# Antibody substitutions at the surface of KhpA

The target was KhpA, an RNA-binding protein from Myxococcia.

Target sequence, possibly a single domain: MNELVKTIVASIVDAPTEVRTFVVESGSTIVIELTVARDDIGKVIGRQGSMARSLRTILSNAATKLQRRSVLQIIE

The site spanned helices and adjoining β-strands, and the binder was an antibody Fv. Both the structures and the changes in binding were computed, not measured.

Starting design: VH: EVQLVQSGAEVKKPGSSVKVSCKASGGYVDYHVTSWVRQAPGQGLEWMGGYFPVIRKANYAQKFQGRVTITADESTSTAYMELSSLRSEDTAVYYCARHRNTRRAYRNGFLGAIKYWGQGTLVTVSS VL: DIQMTQSPSSLSASVGDRVTITCRASQSISNYLNWYQQKPGKAPKLLIYDASSLQSGVPSRFSGSGSGTDFTLTISSLQPEDFATYYCQQGSSSTVTFGQGTKLEIK

The predicted pose of the binder on its target:
């Protein structure tokens, strides 16, 4: 799951080499920490959160296949 | 940008309860700590409590423990604050507020700065 | 609970003045102190986070300094739009505490 997020985000940001993901598991919850360059945070969130919502939908569908809860944390 | 839209103003009688909603764009309820902060007329900001979505748990200021319930619905990206046993001194504007998402906030329980504020909901308690 | 005390409670100043507002925590909070501006009828607005980091879109005339227990917000040259109430807020725990506020008025 973190590699999928990293691939998608790297294709939409200005500094793809600054994109980092880290997975933390807590019980049935999979937490994906996403870090990007500061000036790219707006691209990852999108207008009115639209990009962040799309990323979370993709992750939620993938996590449902694993019977897990997913949480995408866009680190600021 | 993220927008936080709160439910409308309410007039309540003493002893009743009020439930204020706060809807976020982008599904932010499930990964941002959301605080509730009130401000009585002419007074300062007063934190009531917050919801920690990773652990699905609320934390409350001691003053409001037992009277306030903070919940969230992840499927609708909506946070709720309910205050019971209302008194005239509960007359205030109630804000929902979203914290910056830092590793410190969810890993260590420390709260970051509040970046996003709702428009506020005036609750008037009068007989 | 960590108590936050702002000083002064109010002040009057003229456009162009340099203004300093202080905030003191009852115990060390490292650099986890945030500053907000609030105008009448509006929600607060983040100015400075983590003692000295300027929030995006905030004019550079605003600056913050300090660590531990003593913190300062400085406005280097007041503009007419800076007349507002300012709050500090600690973010070093799972609870939030605001200072009592500092009202900045036009002289």
């Amino acid at each position: 799951m973190n590699e999928l997020v990293k691939t998608i985000v790297a294709s939409i940001v200005d500094a793809p080499t600054e994109v980092r993901t880290f997975v933390v598991e807590s019980g049935s919850t999979i937490v994906i920490e996403l870090t990007v360059a500061r000036d790219d945070i707006g691209k990852v969130i999108g207008r009115q959160g639209s990009m962040a919502r799309s990323l979370r939908t993709i992750l939620s569908n993938a996590a449902t296949k694993l019977q897990r809860r997913s949480v995408l944390q866009i680190i600021e | 940008e993220v927008q936080l839209v709160q439910s409308g103003a309410e007039v309540k009688k003493p002893g009743s309860s009020v439930k204020v909603s706060c809807k976020a764009s982008g599904g932010y309820v499930d990964y941002h700590v959301t605080s509730w902060v009130r401000q009585a007329p002419g007074q300062g900001l007063e934190w009531m409590g917050g919801y920690f979505p990773v652990i699905r748990k609320a934390n409350y200021a001691q003053k409001f423990q037992g009277r306030v319930t903070i919940t969230a619905d992840e499927s609708t990206s909506t946070a709720y604050m309910e205050l019971s046993s209302l008194r005239s001194e509960d007359t205030a504007v109630y804000y929902c507020a979203r914290h910056r998402n830092t590793r410190r906030a969810y890993r260590n329980g420390f709260l970051g700065a509040i970046k996003y504020w709702g428009q506020g909901t005036l609750v008037t308690v009068s007989s | 609970d960590i108590q936050m005390t702002q000083s002064p409670s109010s002040l009057s100043a003229s456009v162009g003045d340099r203004v300093t507002i202080t905030c003191r925590a009852s115990q060390s909070i490292s650099n986890y102190l945030n500053w907000y501006q609030q105008k009448p009828g509006k929600a607060p607005k983040l100015l400075i986070y983590d003692a000295s980091s300027l929030q995006s879109g905030v004019p550079s005339r605003f600056s913050g300094s300090g660590s531990g227990t003593d913190f300062t917000l400085t406005i280097s040259s007041l503009q007419p739009e800076d007349f507002a109430t300012y709050y500090c807020q600690q973010g070093s725990s799972s609870t939030v505490t605001f200072g009592q506020g500092t009202k900045l008025e036009i002289k």

Numbering runs sequentially along each chain. Binder residues are labelled VH or VL, and unlabelled residues belong to the target. Initially, CDR-H1 lay against I45, R56 and V71, CDR-H2 met R69, and CDR-H3 reached V31, E33 and the stretch from Q73 to E76. Each round was compared with the best design so far, called the working design.

## The helical side and its neighbours

Round 1 changed G to R at VH position 26 and L to I at VL position 54, and the ranking was essentially unchanged. The arginine only grazed the target, as the glycine had, and neither VL residue made a lasting contact. The starting design was retained.

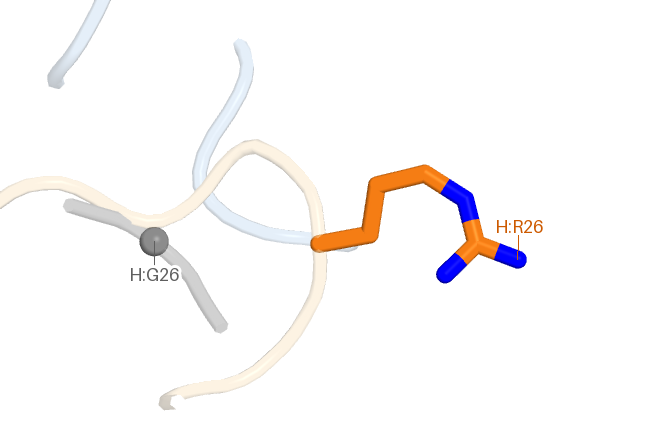
G to R at VH position 26, with no target residue near enough to draw; close-ups show old side chains in gray, new ones in orange and target residues in blue. Throughout, dashed lines are the polar contacts of just the one model drawn; the description keeps to bonds found in a majority of the models.

In round 2, V to N at VH position 54 with Y to G at VL position 49 ranked lower. The valine's backbone had hydrogen-bonded to R69, while the tyrosine had no regular target contact. The variant could not be placed reliably, leaving the cause open.

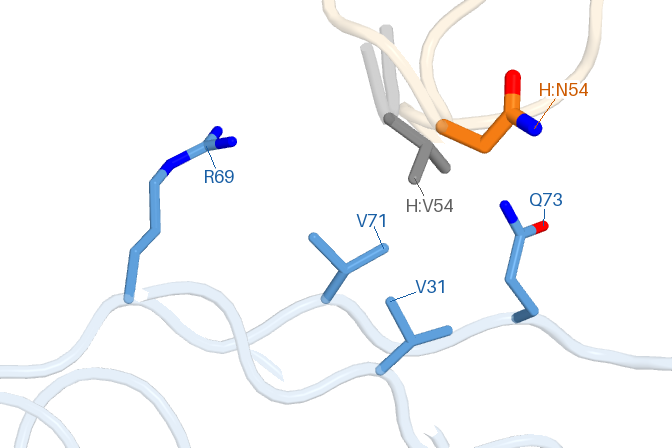
V to N at VH position 54, with target V31, R69, V71 and Q73.

Round 3 combined G to N at VH position 26 with I to T at VH position 55 and ranked higher. The asparagine packed against Q48, which glycine had only brushed, and the threonine came lightly against S26. These contacts may have outweighed a lost hydrogen bond between VH N101 and Q73. Both substitutions entered the working design.

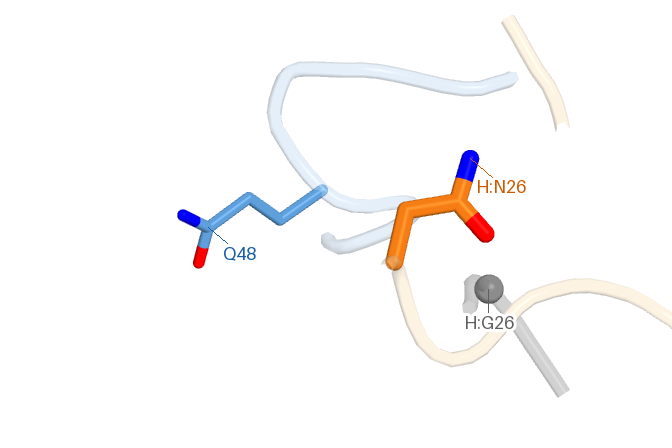
G to N at VH position 26, overlaid on the new pose beside target Q48.

Y to V at VH position 28 and Y to L at VH position 31 ranked lower in round 4. VH Y28 had covered I45, A52 and I74, whereas valine reached only G49. Leucine still met R56 but lost V71, L72 and the backbone hydrogen bond to Q73. Despite new hydrogen bonds nearby, the smaller side chains probably covered this largely nonpolar surface too poorly.

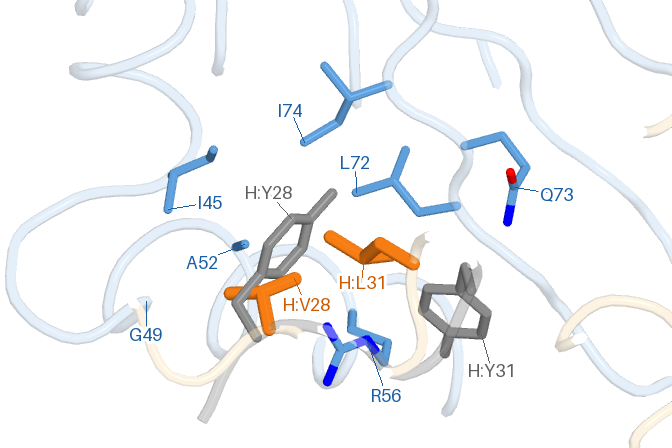
Y to V at VH position 28 and Y to L at VH position 31, with target I45, R56 and I74.

## The terminal strand and the flanking loops

Round 5 made a single substitution, N to A at VH position 101, which ranked lower. Asparagine had bonded to the backbones of I74 and E76 and rested against I75. Alanine has no side-chain hydrogen-bonding group, but without a dependable pose the effect of that loss was uncertain.

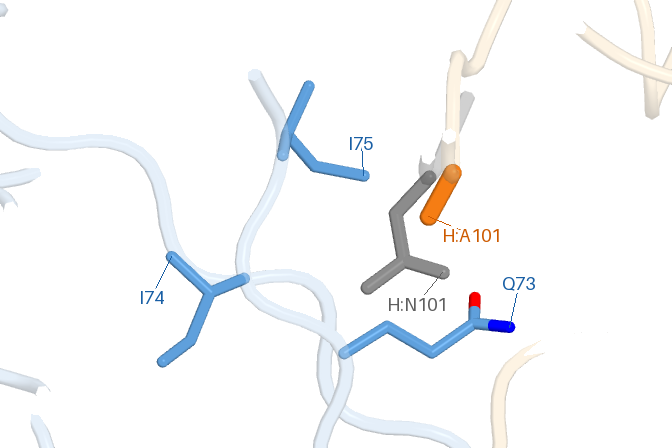
N to A at VH position 101, with target Q73, I74 and I75.

Round 6 paired Y to L at VH position 31 with K to H at VH position 115 and also ranked lower. No trustworthy pose emerged. Leucine offered less surface for R56 and V71, and histidine, shorter and mostly neutral, was unlikely to reproduce the lysine's salt bridge with E76.

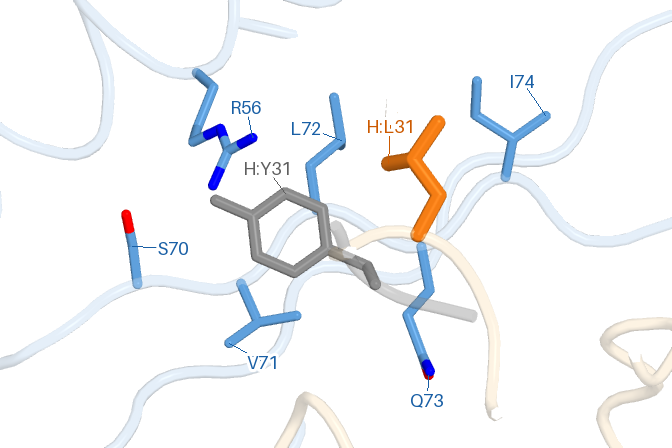
Y to L at VH position 31, with target R56, V71 and Q73.

With G to Y at VH position 27 and R to E at VH position 104, round 7 ranked higher. Glycine had scarcely reached R53. Tyrosine packed against G49 and R53, hydrogen-bonded to R53, and bonded through its backbone to Q48 and R56. The glutamate gave up the arginine's contacts with V24 and E33, but VH R107 gained a salt bridge with E33, and VH N26 and VH N101 gained hydrogen bonds. The ring seemed the likelier contributor, though neither substitution was tested alone. Both were carried forward.

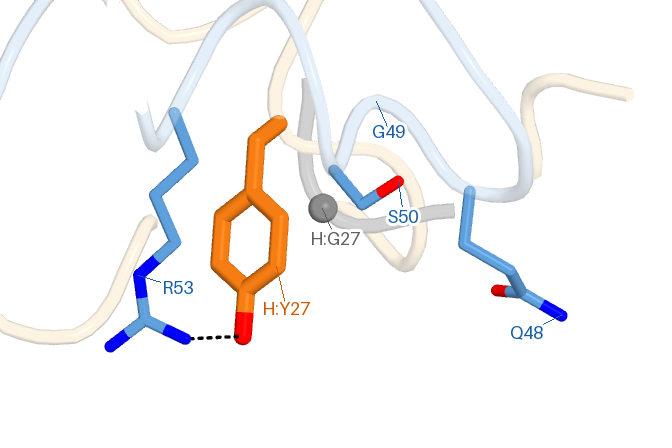
G to Y at VH position 27, with target Q48, G49, S50 and R53.

Round 8, Y to M at VH position 27 with Y to E at VH position 106, ranked lower. Methionine kept only the backbone bond to R56. Glutamate lost the tyrosine's hold on V31, E33 and Q73, perhaps because the acidic E33 repelled it.

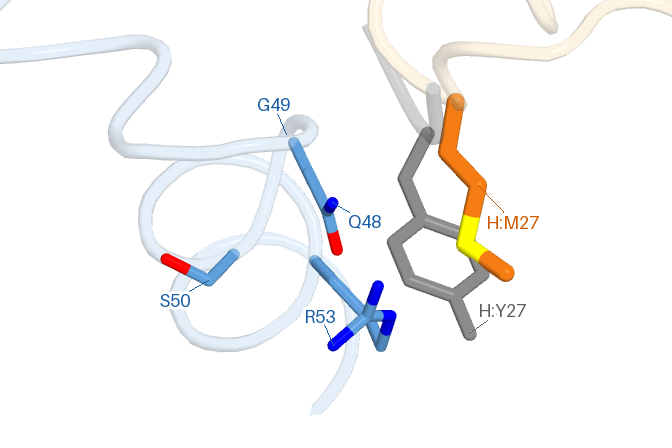
Y to M at VH position 27, with target Q48, G49 and R53.

In round 9, Y to V at VH position 28 and R to T at VH position 56 ranked far lower. The tyrosine's contacts with I45, R56, I74 and E76 vanished, and threonine hardly reached R69, against which arginine had packed. VH N26 and VH Y27 also lost contacts with Q48, suggesting that CDR-H1 had loosened as a unit.

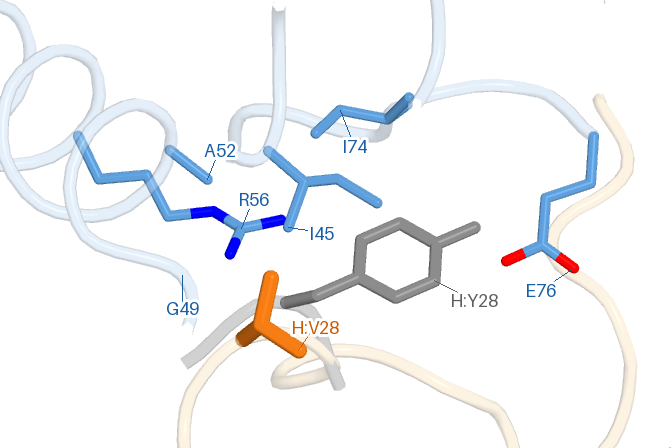
Y to V at VH position 28, with target I45, R56, I74 and E76.

## The face of the sheet and its borders

Round 10 introduced D to P at VH position 30 and Y to F at VH position 106 and ranked far lower, with no reliable pose. The aspartate had only skimmed R56, but proline could have distorted the loop. Phenylalanine lacked the hydroxyl needed for the tyrosine's bond to E33.

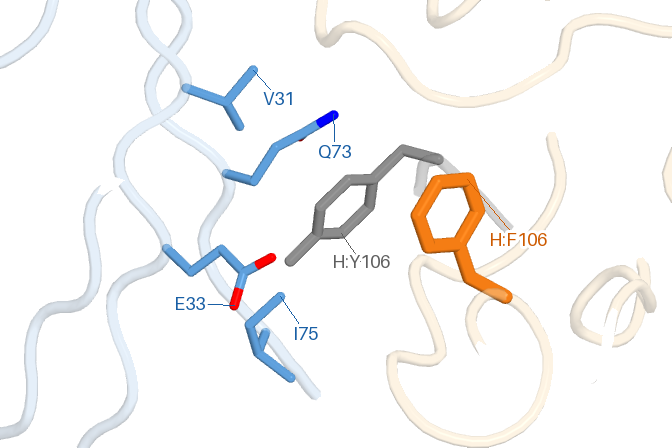
Y to F at VH position 106, laid onto the earlier pose with target V31, E33, Q73 and I75.

Y to L at VH position 31, now with R to T at VH position 100, ranked far lower in round 11. The pose was uncertain, but the pair removed both the ring lying on R56 and V71 and the arginine's salt bridge with E76.

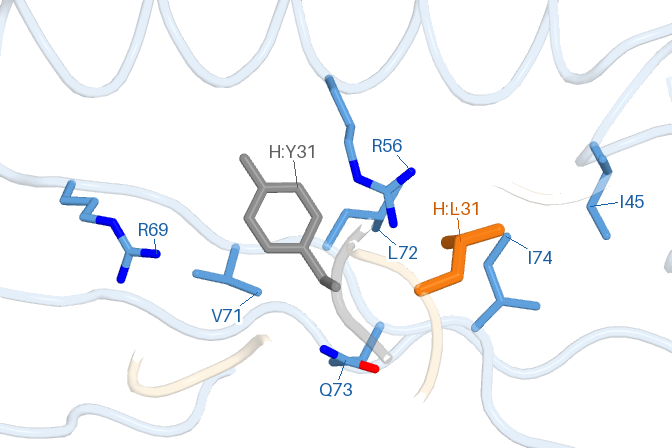
Y to L at VH position 31, with target R56, V71 and Q73.

Round 12 changed Y to F at VH position 31 and Y to W at VH position 106, and it too ranked far lower, without a credible pose. The tyrosines had packed on R56 and V71 and on V31, E33 and Q73, respectively. Aromatic character alone was apparently insufficient in at least one place.

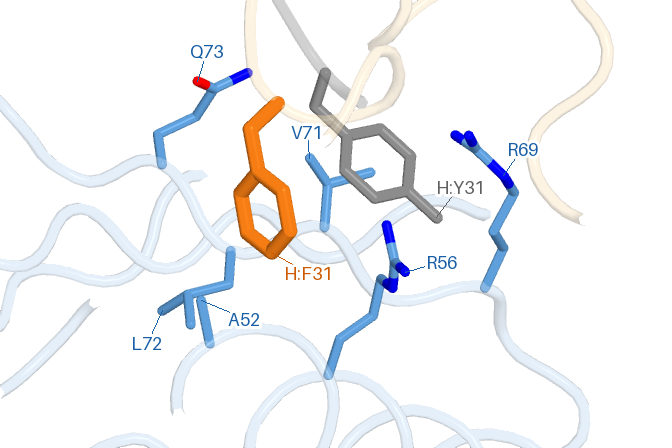
Y to F at VH position 31, with target R56, V71 and Q73.

Round 13 brought Y to W at VH position 28 and P to L at VH position 53, and ranked far lower. Leucine preserved the backbone bond to R69, but tryptophan held none of the tyrosine's contacts. VH Y27 gained I45 while it and VH N26 lost contacts with Q48, suggesting that the larger ring had displaced the loop.

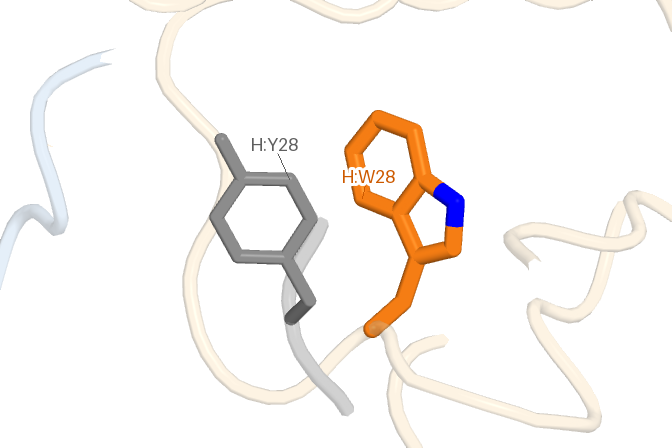
Y to W at VH position 28, overlaid on the new pose with no target residue near enough to draw.

On its own, V to E at VH position 54 ranked far lower in round 14 and gave no secure pose. Valine had packed on V31 while its backbone bonded to R69. Together with the asparagine in round 2, this suggested that polar side chains suited the spot poorly.

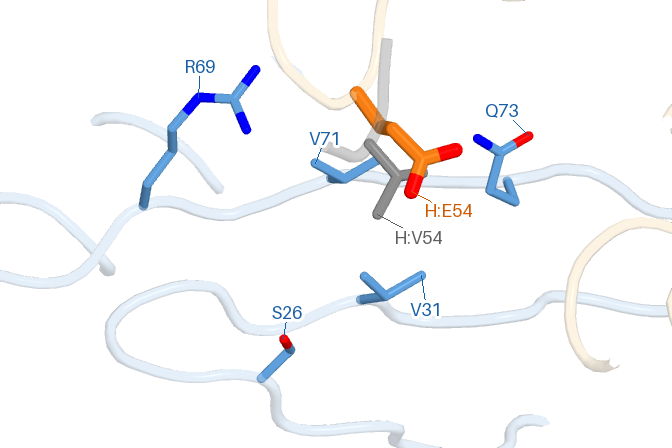
V to E at VH position 54, with target V31, R69 and V71.

In round 15, N to Y at VH position 101 with Y to H at VH position 106 ranked far lower. The complex could not be modelled with confidence. Tyrosine may have been too bulky where asparagine had bonded to Q73 and E76, or histidine too short to span V31, E33 and Q73.

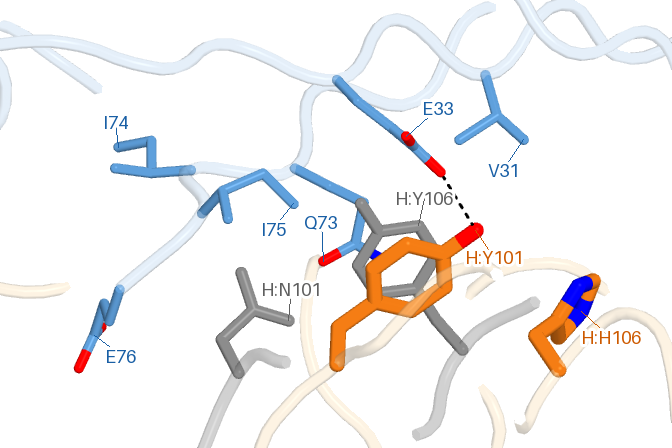
N to Y at VH position 101 and Y to H at VH position 106, with target V31, E33, Q73 and E76.

Round 16 tested R to G at VH position 56 alone, which ranked far lower and left the pose unresolved. The arginine had packed against R69 despite their like charges. That packing may have outweighed the repulsion, or glycine may have made the loop too flexible.

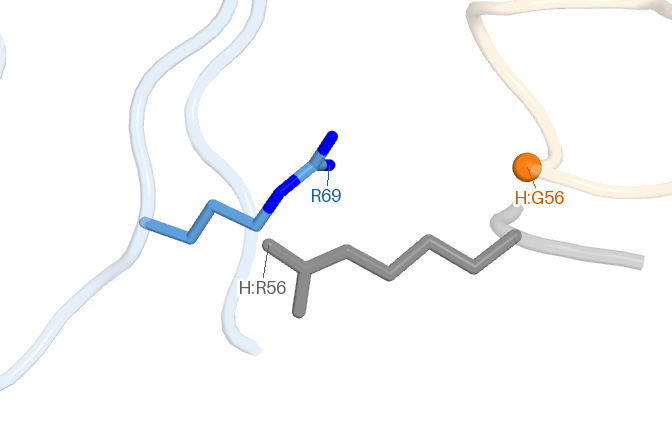
R to G at VH position 56, beside target R69.

Round 17 returned to N to A at VH position 101, which this time ranked far higher and was kept. The hydrogen bonds to Q73 and E76 disappeared, but both the alanine and VH R103 now packed against I75. A methyl group plausibly let the loop settle on this nonpolar residue. The reversal from round 5 suggested a dependence on the substitutions from round 7, although the contacts did not explain how.

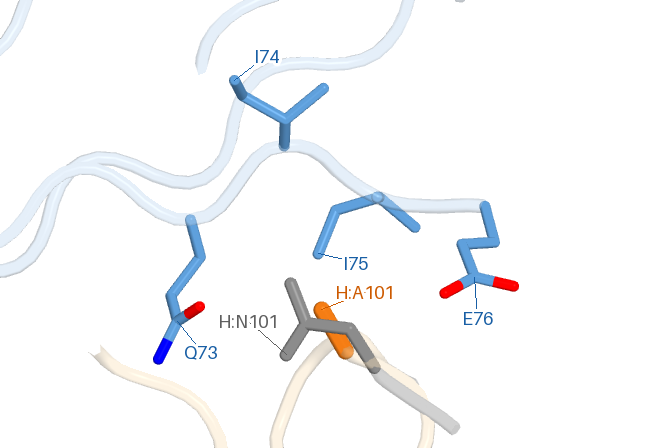
N to A at VH position 101, with target Q73, I74, I75 and E76.

Round 18 combined Y to G at VH position 27 with Y to L at VH position 106 and ranked far lower. Glycine surrendered Q48, G49 and R53 and only brushed R56. Leucine still touched Q73 but lost the hydrogen bond to it and the packing on V31. VH A101 also left I75, and new hydrogen bonds to T35 and E76 evidently did not compensate.

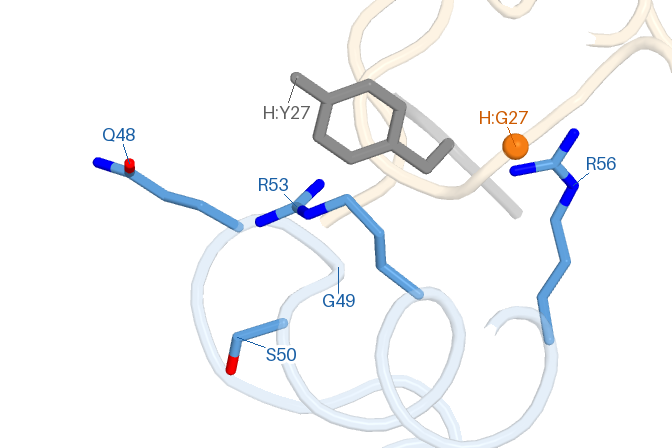
Y to G at VH position 27, with target Q48, G49, R53 and R56.

## The interface as a whole

The best design came from round 17. It carried VH N26, Y27, T55, E104 and A101, ranked far higher than the start, and had a confidently predicted interface.

Final design: VH: EVQLVQSGAEVKKPGSSVKVSCKASNYYVDYHVTSWVRQAPGQGLEWMGGYFPVTRKANYAQKFQGRVTITADESTSTAYMELSSLRSEDTAVYYCARHRATREAYRNGFLGAIKYWGQGTLVTVSS VL: DIQMTQSPSSLSASVGDRVTITCRASQSISNYLNWYQQKPGKAPKLLIYDASSLQSGVPSRFSGSGSGTDFTLTISSLQPEDFATYYCQQGSSSTVTFGQGTKLEIK

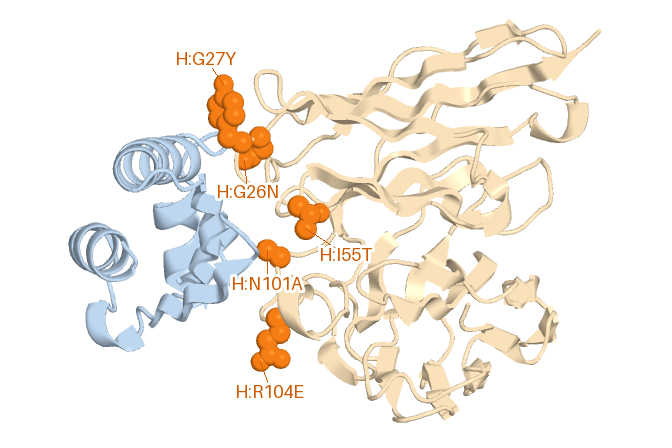
The final complex, with the target in pale blue, the binder in pale orange and the substituted side chains as orange spheres.

The predictions favored VH N26 beside Q48 and tyrosines at four VH positions: 27 against G49 and R53, 28 across I45 and I74, 31 on R56 and V71, and 106 over V31 and Q73. Every variant that replaced one of these tyrosines ranked lower, even with another aromatic residue, although each carried two substitutions.

Single substitutions gave firmer evidence for nonpolar valine at VH position 54, arginine at VH position 56 and, once VH Y27 and VH E104 were present, small alanine at VH position 101. Complementary charges completed the modelled interface, with VH R100 and VH K115 at E76, VH R103 at E33, and VH E74 at R69. The predictions argued against shrinking or enlarging the tyrosines, placing acidic side chains beside V31, and cutting back the arginine that met R69.